The binder, an antibody Fv, covered a patch of strands, loops and neighboring helices on an HU family DNA-binding protein from Bacteroidales. Nothing was measured: all structures and outcomes here are computed predictions.

Target sequence: MDNRTFIDKIAEKTGRSREEISDLTESLGVIVAEAIKDGDIVAIPSVGTFEPKLRAERITIHPSSGKKMLIPPKLTINFKPSSLLKQKIR

Starting design: VH: QVQLQQSGAELVKPGASVKLSCTPSGFTYDNILIQWVKQRPEQGLEWIGRINIQLGIAKYDPKFQGKATITADTSSNTAYLQLSSLTSEDTAVYYCASPDIEEGLGHALAYWGQGTTVTVSS VL: DIEMTQSPSSLGVSVGEKVTMSCKSSQNFTGLFGIGNDLAWYQQKPGQSPKLLIYWASNRASGVPDRFTGTGSGTDFTLTISSVKAEDLAVYYCQQAYGGFITFGAGTKLELK

Folding the sequences together gives this model.
Amino acid sequence: MDNRTFIDKIAEKTGRSREEISDLTESLGVIVAEAIKDGDIVAIPSVGTFEPKLRAERITIHPSSGKKMLIPPKLTINFKPSSLLKQKIR
Amino acid sequence: QVQLQQSGAELVKPGASVKLSCTPSGFTYDNILIQWVKQRPEQGLEWIGRINIQLGIAKYDPKFQGKATITADTSSNTAYLQLSSLTSEDTAVYYCASPDIEEGLGHALAYWGQGTTVTVSS
Amino acid sequence: DIEMTQSPSSLGVSVGEKVTMSCKSSQNFTGLFGIGNDLAWYQQKPGQSPKLLIYWASNRASGVPDRFTGTGSGTDFTLTISSVKAEDLAVYYCQQAYGGFITFGAGTKLELK
């Protein structure tokens, strides 16, 4: 599903304008990123939870030099679907 | 079984500092959020702040900035609450609590420690 | 900052009565999308830690009896006990999570008449 169709479907279901839904959807991404950087979760009922995930540092072999390389820790985002959302796809 | 084990009661003098601990056990996930909550005798609940133990990132209620310092030690999986420049207003029970991230309860605090009583007396 | 106003501050009841208590948030999102209210209710008996009763304003936590019902949305929330038992005598707190902060109400004390 393309983003335009996604926005249109939410606008239809909520009775709100496409512009309102687009603005809210963009704000969602910004707010989730800020909360994750703050070490918080973002829980959305009937959808799921965004949470921080710290990828551990690791050592690998550089393909051109053969020397050990340190891959530093990286903050990523994990999403866990809610039980209600999982039930809807059955 | 999920548990939050807190350190024992503290009797301290005004002007001193105290460091309380909260150790989670039985959690099946890595993102353990520890919320610190103050309750003065026969009073309500006050949120102090929280920490993500894995990330070591803390957030505070502005009322407790300068009073409270929240830290974590990932090697011992323990969160700490340090209270500085103690006064009689700091006499309270201090709880740690945690939401259940896996069950989708939002920030509702499913798990509570037993509380640590701090008494500030001259 | 969010303020949570609970009323009444105390309430005298007889066993078997229906009880209703209120929690009001100072936060007002008039007409905008609610992604659900991250609002909880807790029971605290003397000498005990708080116990979670309700999450997402209306969902009972595991092991909470059916006589406890949470309702409301936006700024106005209600906890109802359909038929009070002696074991329900406690202080009840509401709590909202917003803006990365947690805020508790001052509590409603439920007492025997």

The prefixes H: and L: mark the antibody's heavy and light chains, each numbered sequentially rather than by an antibody scheme. Unprefixed residues belong to the target.

At the start, the heavy chain met the acidic loop around Asp38 and Asp40, the nonpolar Ile41, Pro52, Leu54 and Leu75, and the basic Lys80. The light chain rested against Thr14, Leu24, Ala43 and Pro45.

## Variant 1

Modeling suggested that H:asparagine 31 to tryptophan, H:glycine 106 to leucine and L:phenylalanine 33 to tyrosine together greatly loosened binding relative to the starting design. No reliable complex emerged. H:Asn31 had hydrogen-bonded to the backbone of Pro52, and H:Gly106 had grazed Ile41 and Ala43. Extra bulk at either site may have been hard to accommodate.

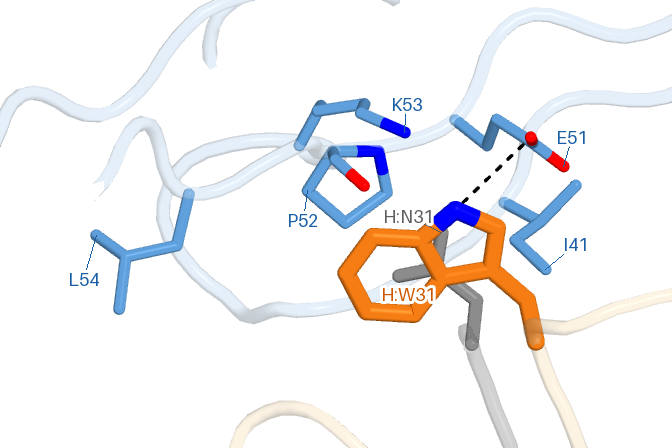
H:asparagine 31 to tryptophan near Glu51 and Pro52, with the old side chain gray, the new one orange and target residues blue. Here and below, any dashes link polar atoms that lie close in one sampled model; some don't hold up in repeat predictions, and the text doesn't count them.

## Variant 2

For predicted binding, H:leucine 55 to alanine, H:glycine 106 to tyrosine and L:phenylalanine 33 to asparagine were strongly detrimental. The model could not place this binder with confidence. H:Leu55 had nestled against Pro52, Leu54 and Leu75, a nonpolar cluster that alanine is probably too short to cover.

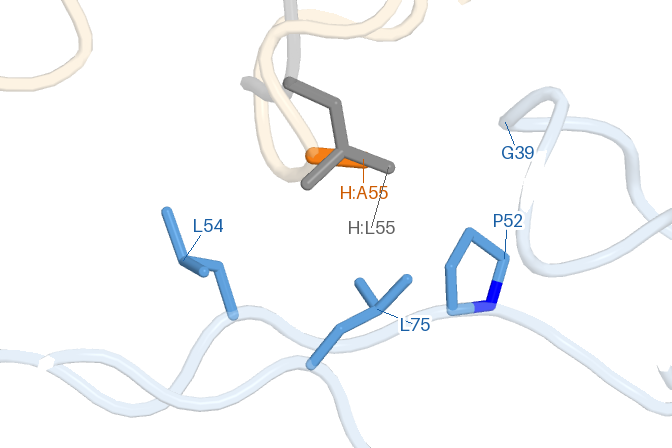
H:leucine 55 to alanine beside Pro52, Leu54 and Leu75.

## Variant 3

H:leucine 33 to aspartate, H:glycine 106 to asparagine and L:leucine 32 to valine were predicted to reduce affinity sharply, again with no dependable pose. H:Leu33 had leaned on Ile41, where a charge would be costly to bury, while L:Leu32 had only brushed Arg16. Every replacement of H:Gly106 had now accompanied a large loss, though never alone.

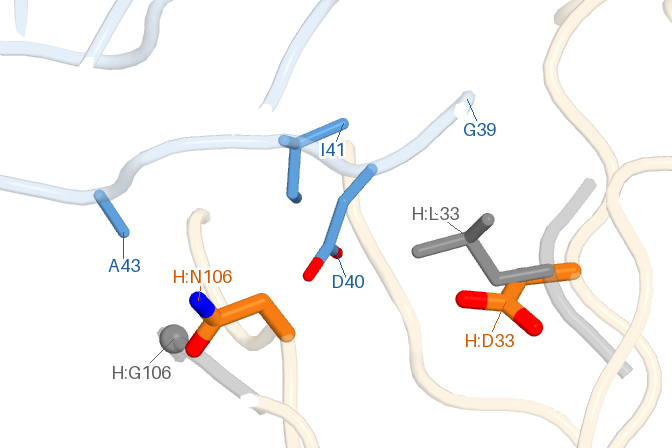
H:glycine 106 to asparagine and H:leucine 33 to aspartate near Asp40, Ile41 and Ala43.

## Variant 4

H:asparagine 31 to phenylalanine, H:leucine 33 to lysine and H:isoleucine 101 to histidine gave a much worse predicted binder, whose position remained uncertain. Phenylalanine cannot make the side-chain hydrogen bond to Pro52. The other mutations replaced two nonpolar neighbors of Ile41 with charged or polar groups, plausibly a poor match.

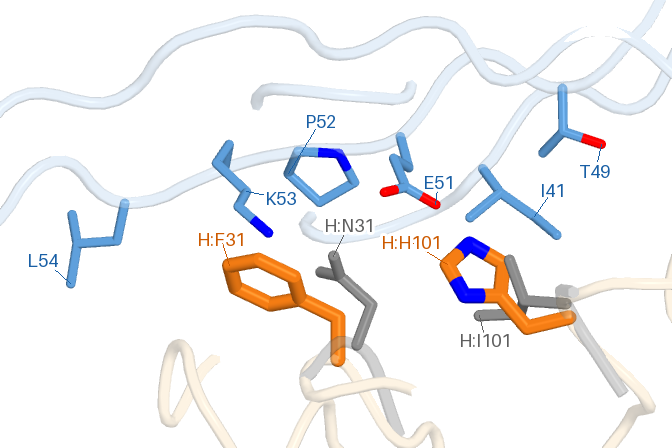
H:asparagine 31 to phenylalanine and H:isoleucine 101 to histidine near Ile41, Glu51 and Pro52.

## Variant 5

With H:arginine 50 to histidine, H:isoleucine 57 to threonine and H:glutamate 102 to glutamine, computed affinity went down. No trustworthy pose was found. H:Arg50 had formed a salt bridge with Asp38, which H:Ile57 also touched, and H:Glu102 had paired with Lys80. Removing both charges may explain the loss. The starting design remained the best design so far.

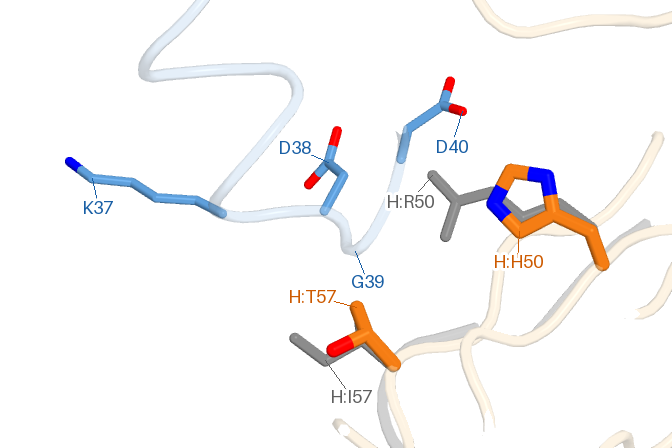
H:arginine 50 to histidine and H:isoleucine 57 to threonine beside Asp38, Gly39 and Asp40.

## Variant 6

The modeled complex suggested that H:glutamate 102 to aspartate, L:phenylalanine 33 to leucine and L:glycine 99 to arginine tightened binding. The shorter H:Asp102 kept the salt bridge to Lys80. L:Leu33 still touched Thr14 but gave up Leu24, which neighboring L:Leu32 took over. L:Arg99 found no stable partner. These contacts did not clearly explain the gain, but all three mutations were carried forward.

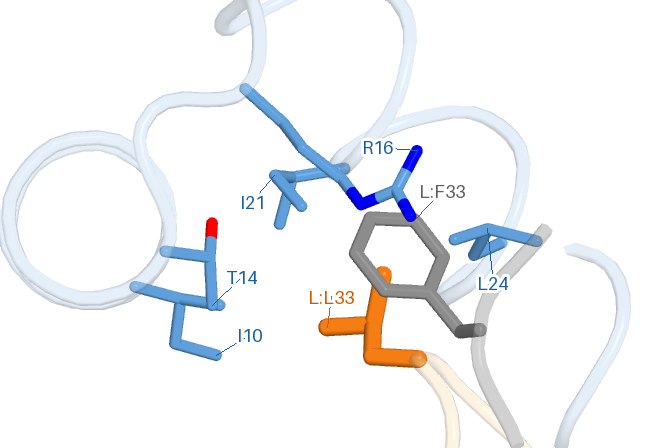
L:phenylalanine 33 to leucine near Thr14 and Leu24.

## Variant 7

For modeled binding, H:glycine 104 to valine, L:phenylalanine 29 to isoleucine and L:leucine 32 to valine were beneficial. Position L:32 left Leu24 and settled among Leu28, Ile31, Val42 and Ile44, hydrophobic surroundings well suited to valine. H:Val104 gained contacts with Gly48 and Ser82, while position L:29 stayed out of contact.

Elsewhere, L:Leu33 reached Ile44, L:Arg99 met Ile31 and H:Arg50 formed a salt bridge with Asp40. The valine at L:32 had also been in variant 3, so a losing combination need not condemn each member. This became the best design so far.

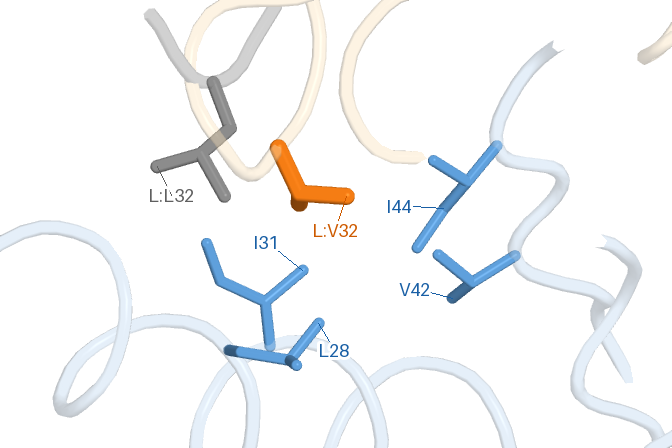
L:leucine 32 to valine among Leu28, Ile31, Val42 and Ile44, with the old binder superimposed on the new pose.

## Variant 8

H:asparagine 52 to tyrosine, H:leucine 55 to methionine and H:isoleucine 57 to phenylalanine were predicted to reduce affinity relative to variant 7. H:Tyr52 reached Ile41 and Pro52 but lacked asparagine's hydrogen bond to the Gly39 backbone. H:Met55 lost Leu54, while H:Phe57 kept the contacts with Asp38 and Gly39. H:Arg50 switched from Asp40 to Asp38, suggesting that the larger side chains disturbed the fit.

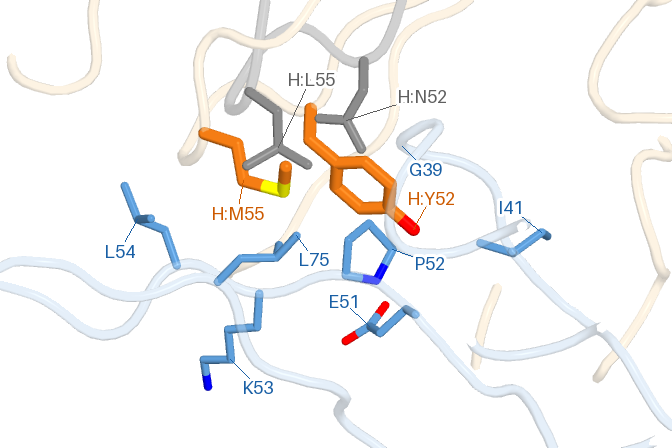
H:leucine 55 to methionine and H:asparagine 52 to tyrosine near Gly39, Pro52, Leu54 and Leu75.

## Variant 9

H:isoleucine 101 to histidine, L:glycine 34 to serine and L:arginine 99 to lysine made a far worse binder in the model. H:His101 stayed against Ile41 and added hydrogen bonds with Thr49 and Glu51. However, L:Ser34 and L:Lys99 had no lasting contacts, so the Ile31 contact from L:99 disappeared. L:Val32 also lost Leu28, and H:Arg50 traded Asp40 for Asp38. The new hydrogen bonds apparently did not repay these losses.

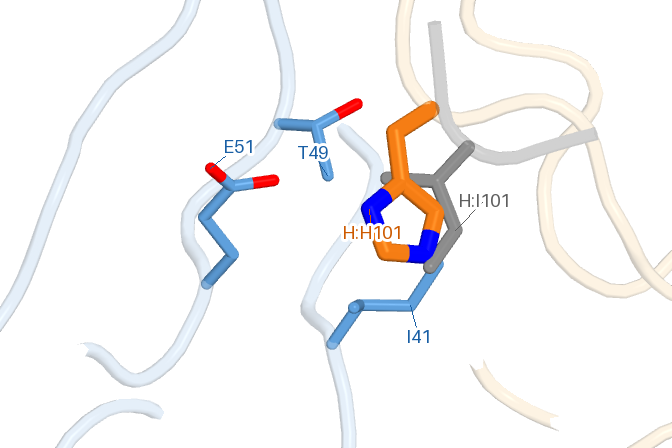
H:isoleucine 101 to histidine beside Ile41, Thr49 and Glu51.

## Variant 10

After H:tyrosine 29 to tryptophan, H:asparagine 52 to lysine and L:glycine 100 to histidine, expected affinity fell steeply. The model settled on no convincing arrangement. H:Tyr29 and L:Gly100 had only skimmed Lys80 and Asp40, respectively. H:Asn52 had the clearest role, and long, flexible lysine may have been unable to reproduce its hydrogen bond to Gly39.

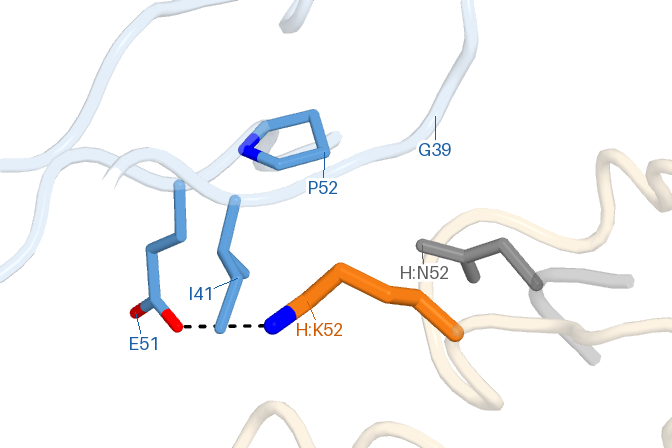
H:asparagine 52 to lysine near Gly39, Ile41 and Pro52.

## Variant 11

The model suggested that H:aspartate 30 to glutamate, H:glutamine 54 to arginine and H:valine 104 to glycine left binding about unchanged. The first two positions had no persistent contacts before or after. Restoring H:Gly104 removed the contacts with Gly48 and Ser82, so these were probably dispensable, and the gain in variant 7 more likely came from the light chain. Variant 7 remained the best design so far.

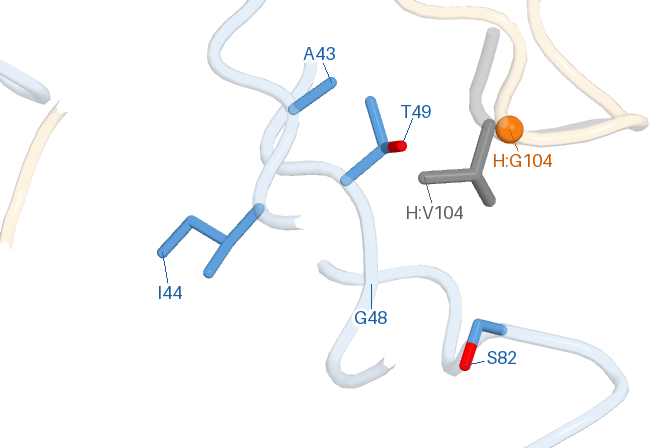
H:valine 104 to glycine near Gly48 and Ser82.

## Variant 12

For computed binding, H:tyrosine 29 to aspartate, H:leucine 33 to threonine and L:glycine 36 to lysine were highly detrimental. H:Asp29 gained a salt bridge with Lys80 but sat near the like charge of Glu51, which probably offset the benefit. The smaller H:Thr33 lost Ile41, and H:Asn52 lost its hydrogen bond to Gly39. L:Lys36, like the glycine, only grazed Pro45.

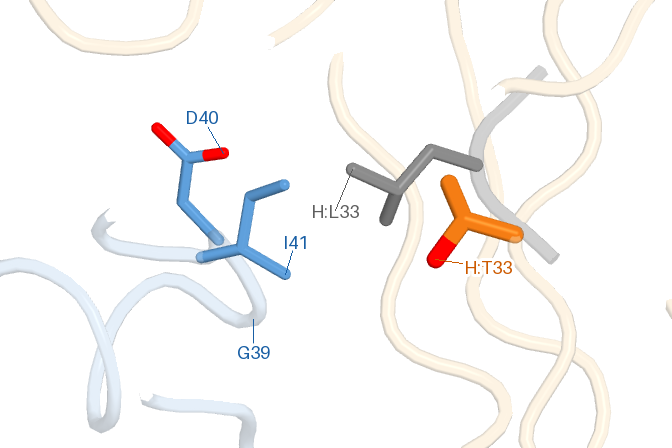
H:leucine 33 to threonine near Gly39, Asp40 and Ile41.

## Variant 13

H:asparagine 52 to arginine, H:aspartate 102 to threonine and L:glycine 36 to asparagine were predicted to reduce affinity greatly. No credible pose resulted. Arginine may have been too large for the site beside Gly39, like the earlier replacements of H:Asn52, and uncharged threonine could not maintain the salt bridge to Lys80.

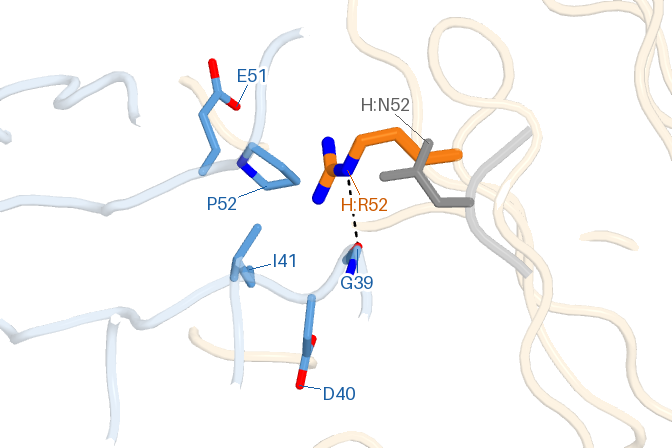
H:asparagine 52 to arginine near Gly39, Asp40 and Ile41.

## Variant 14

H:aspartate 30 to tryptophan, H:valine 104 to methionine and H:histidine 107 to leucine produced a much weaker predicted binder. H:Trp30 newly touched Lys53 and Leu54, and H:Met104 extended its reach to Ala43, Ile44 and Pro45. But H:Leu107 lost histidine's hydrogen bond to Asp40 and its contact with Ile41, while L:Val32 slipped off Leu28. Added nonpolar surface seemed a poor exchange for those interactions.

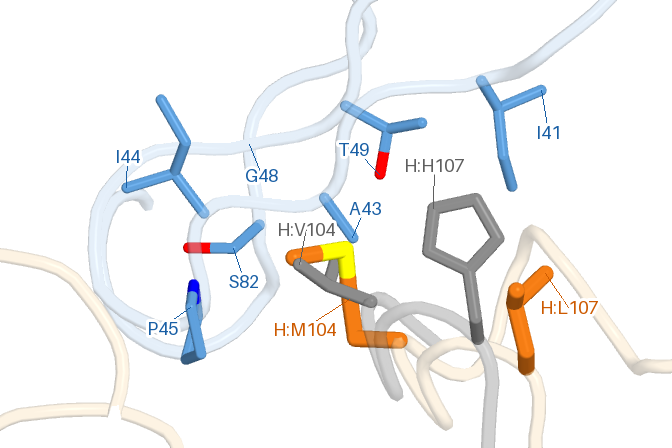
H:valine 104 to methionine and H:histidine 107 to leucine near Ile41, Ala43, Ile44 and Pro45.

## Variant 15

With H:proline 99 to isoleucine, L:asparagine 59 to aspartate and L:alanine 97 to glycine, predicted affinity went up relative to variant 7. H:Ile99 lay against Ile41, a hydrophobic contact that proline had not made, although H:His107 lost its own contact there. H:Ile101 also reached Thr49, and H:Asn31 hydrogen-bonded to Glu51. Neither light-chain position held a steady contact before or after. Isoleucine was the likeliest contributor, though it was not tested alone. All three mutations were kept.

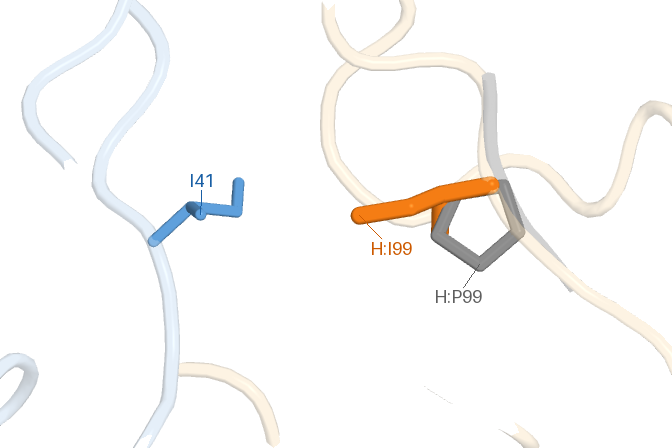
H:proline 99 to isoleucine beside Ile41.

## What the target favored

Variant 15, which accumulated the mutations of variants 6 and 7, was the best overall. It was predicted to bind far better than the start, with moderate confidence in its interface.

Final design: VH: QVQLQQSGAELVKPGASVKLSCTPSGFTYDNILIQWVKQRPEQGLEWIGRINIQLGIAKYDPKFQGKATITADTSSNTAYLQLSSLTSEDTAVYYCASIDIDEVLGHALAYWGQGTTVTVSS VL: DIEMTQSPSSLGVSVGEKVTMSCKSSQNITGVLGIGNDLAWYQQKPGQSPKLLIYWASDRASGVPDRFTGTGSGTDFTLTISSVKAEDLAVYYCQQGYRGFITFGAGTKLELK

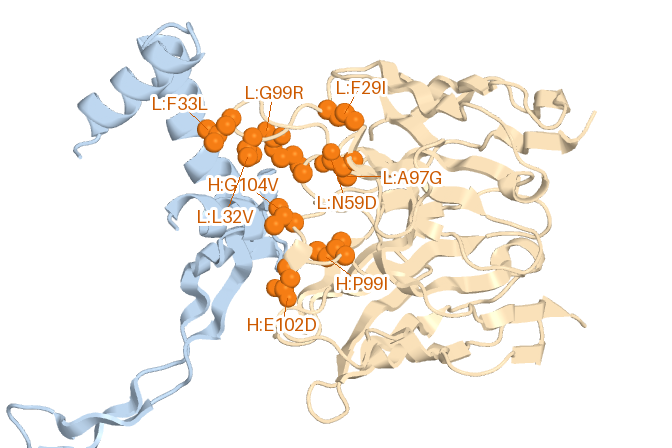
The final complex, with the target pale blue, the binder pale orange and side chains that differ from the start as orange spheres.

Since mutations always came in groups, the preferences at single positions are inferences. The predictions favored aliphatic side chains on three nonpolar patches: L:Val32 among Leu28, Ile31, Val42 and Ile44; H:Ile99 and H:Ile101 on Ile41; and H:Leu55 on Pro52, Leu54 and Leu75.

They also favored matched polar partners. H:Arg50 and H:Lys59 supplied positive charge for Asp40 and Asp38, H:His107 hydrogen-bonded to Asp40, and an acid at H:102 paired with Lys80. Compact asparagines at H:31 and H:52 bonded to the backbone at Pro52 and Gly39.

The predictions argued against enlarging those asparagines or H:Gly106, putting polar groups at H:33 or H:101, placing an acid near Glu51, and giving up established salt bridges or hydrogen bonds for extra bulk.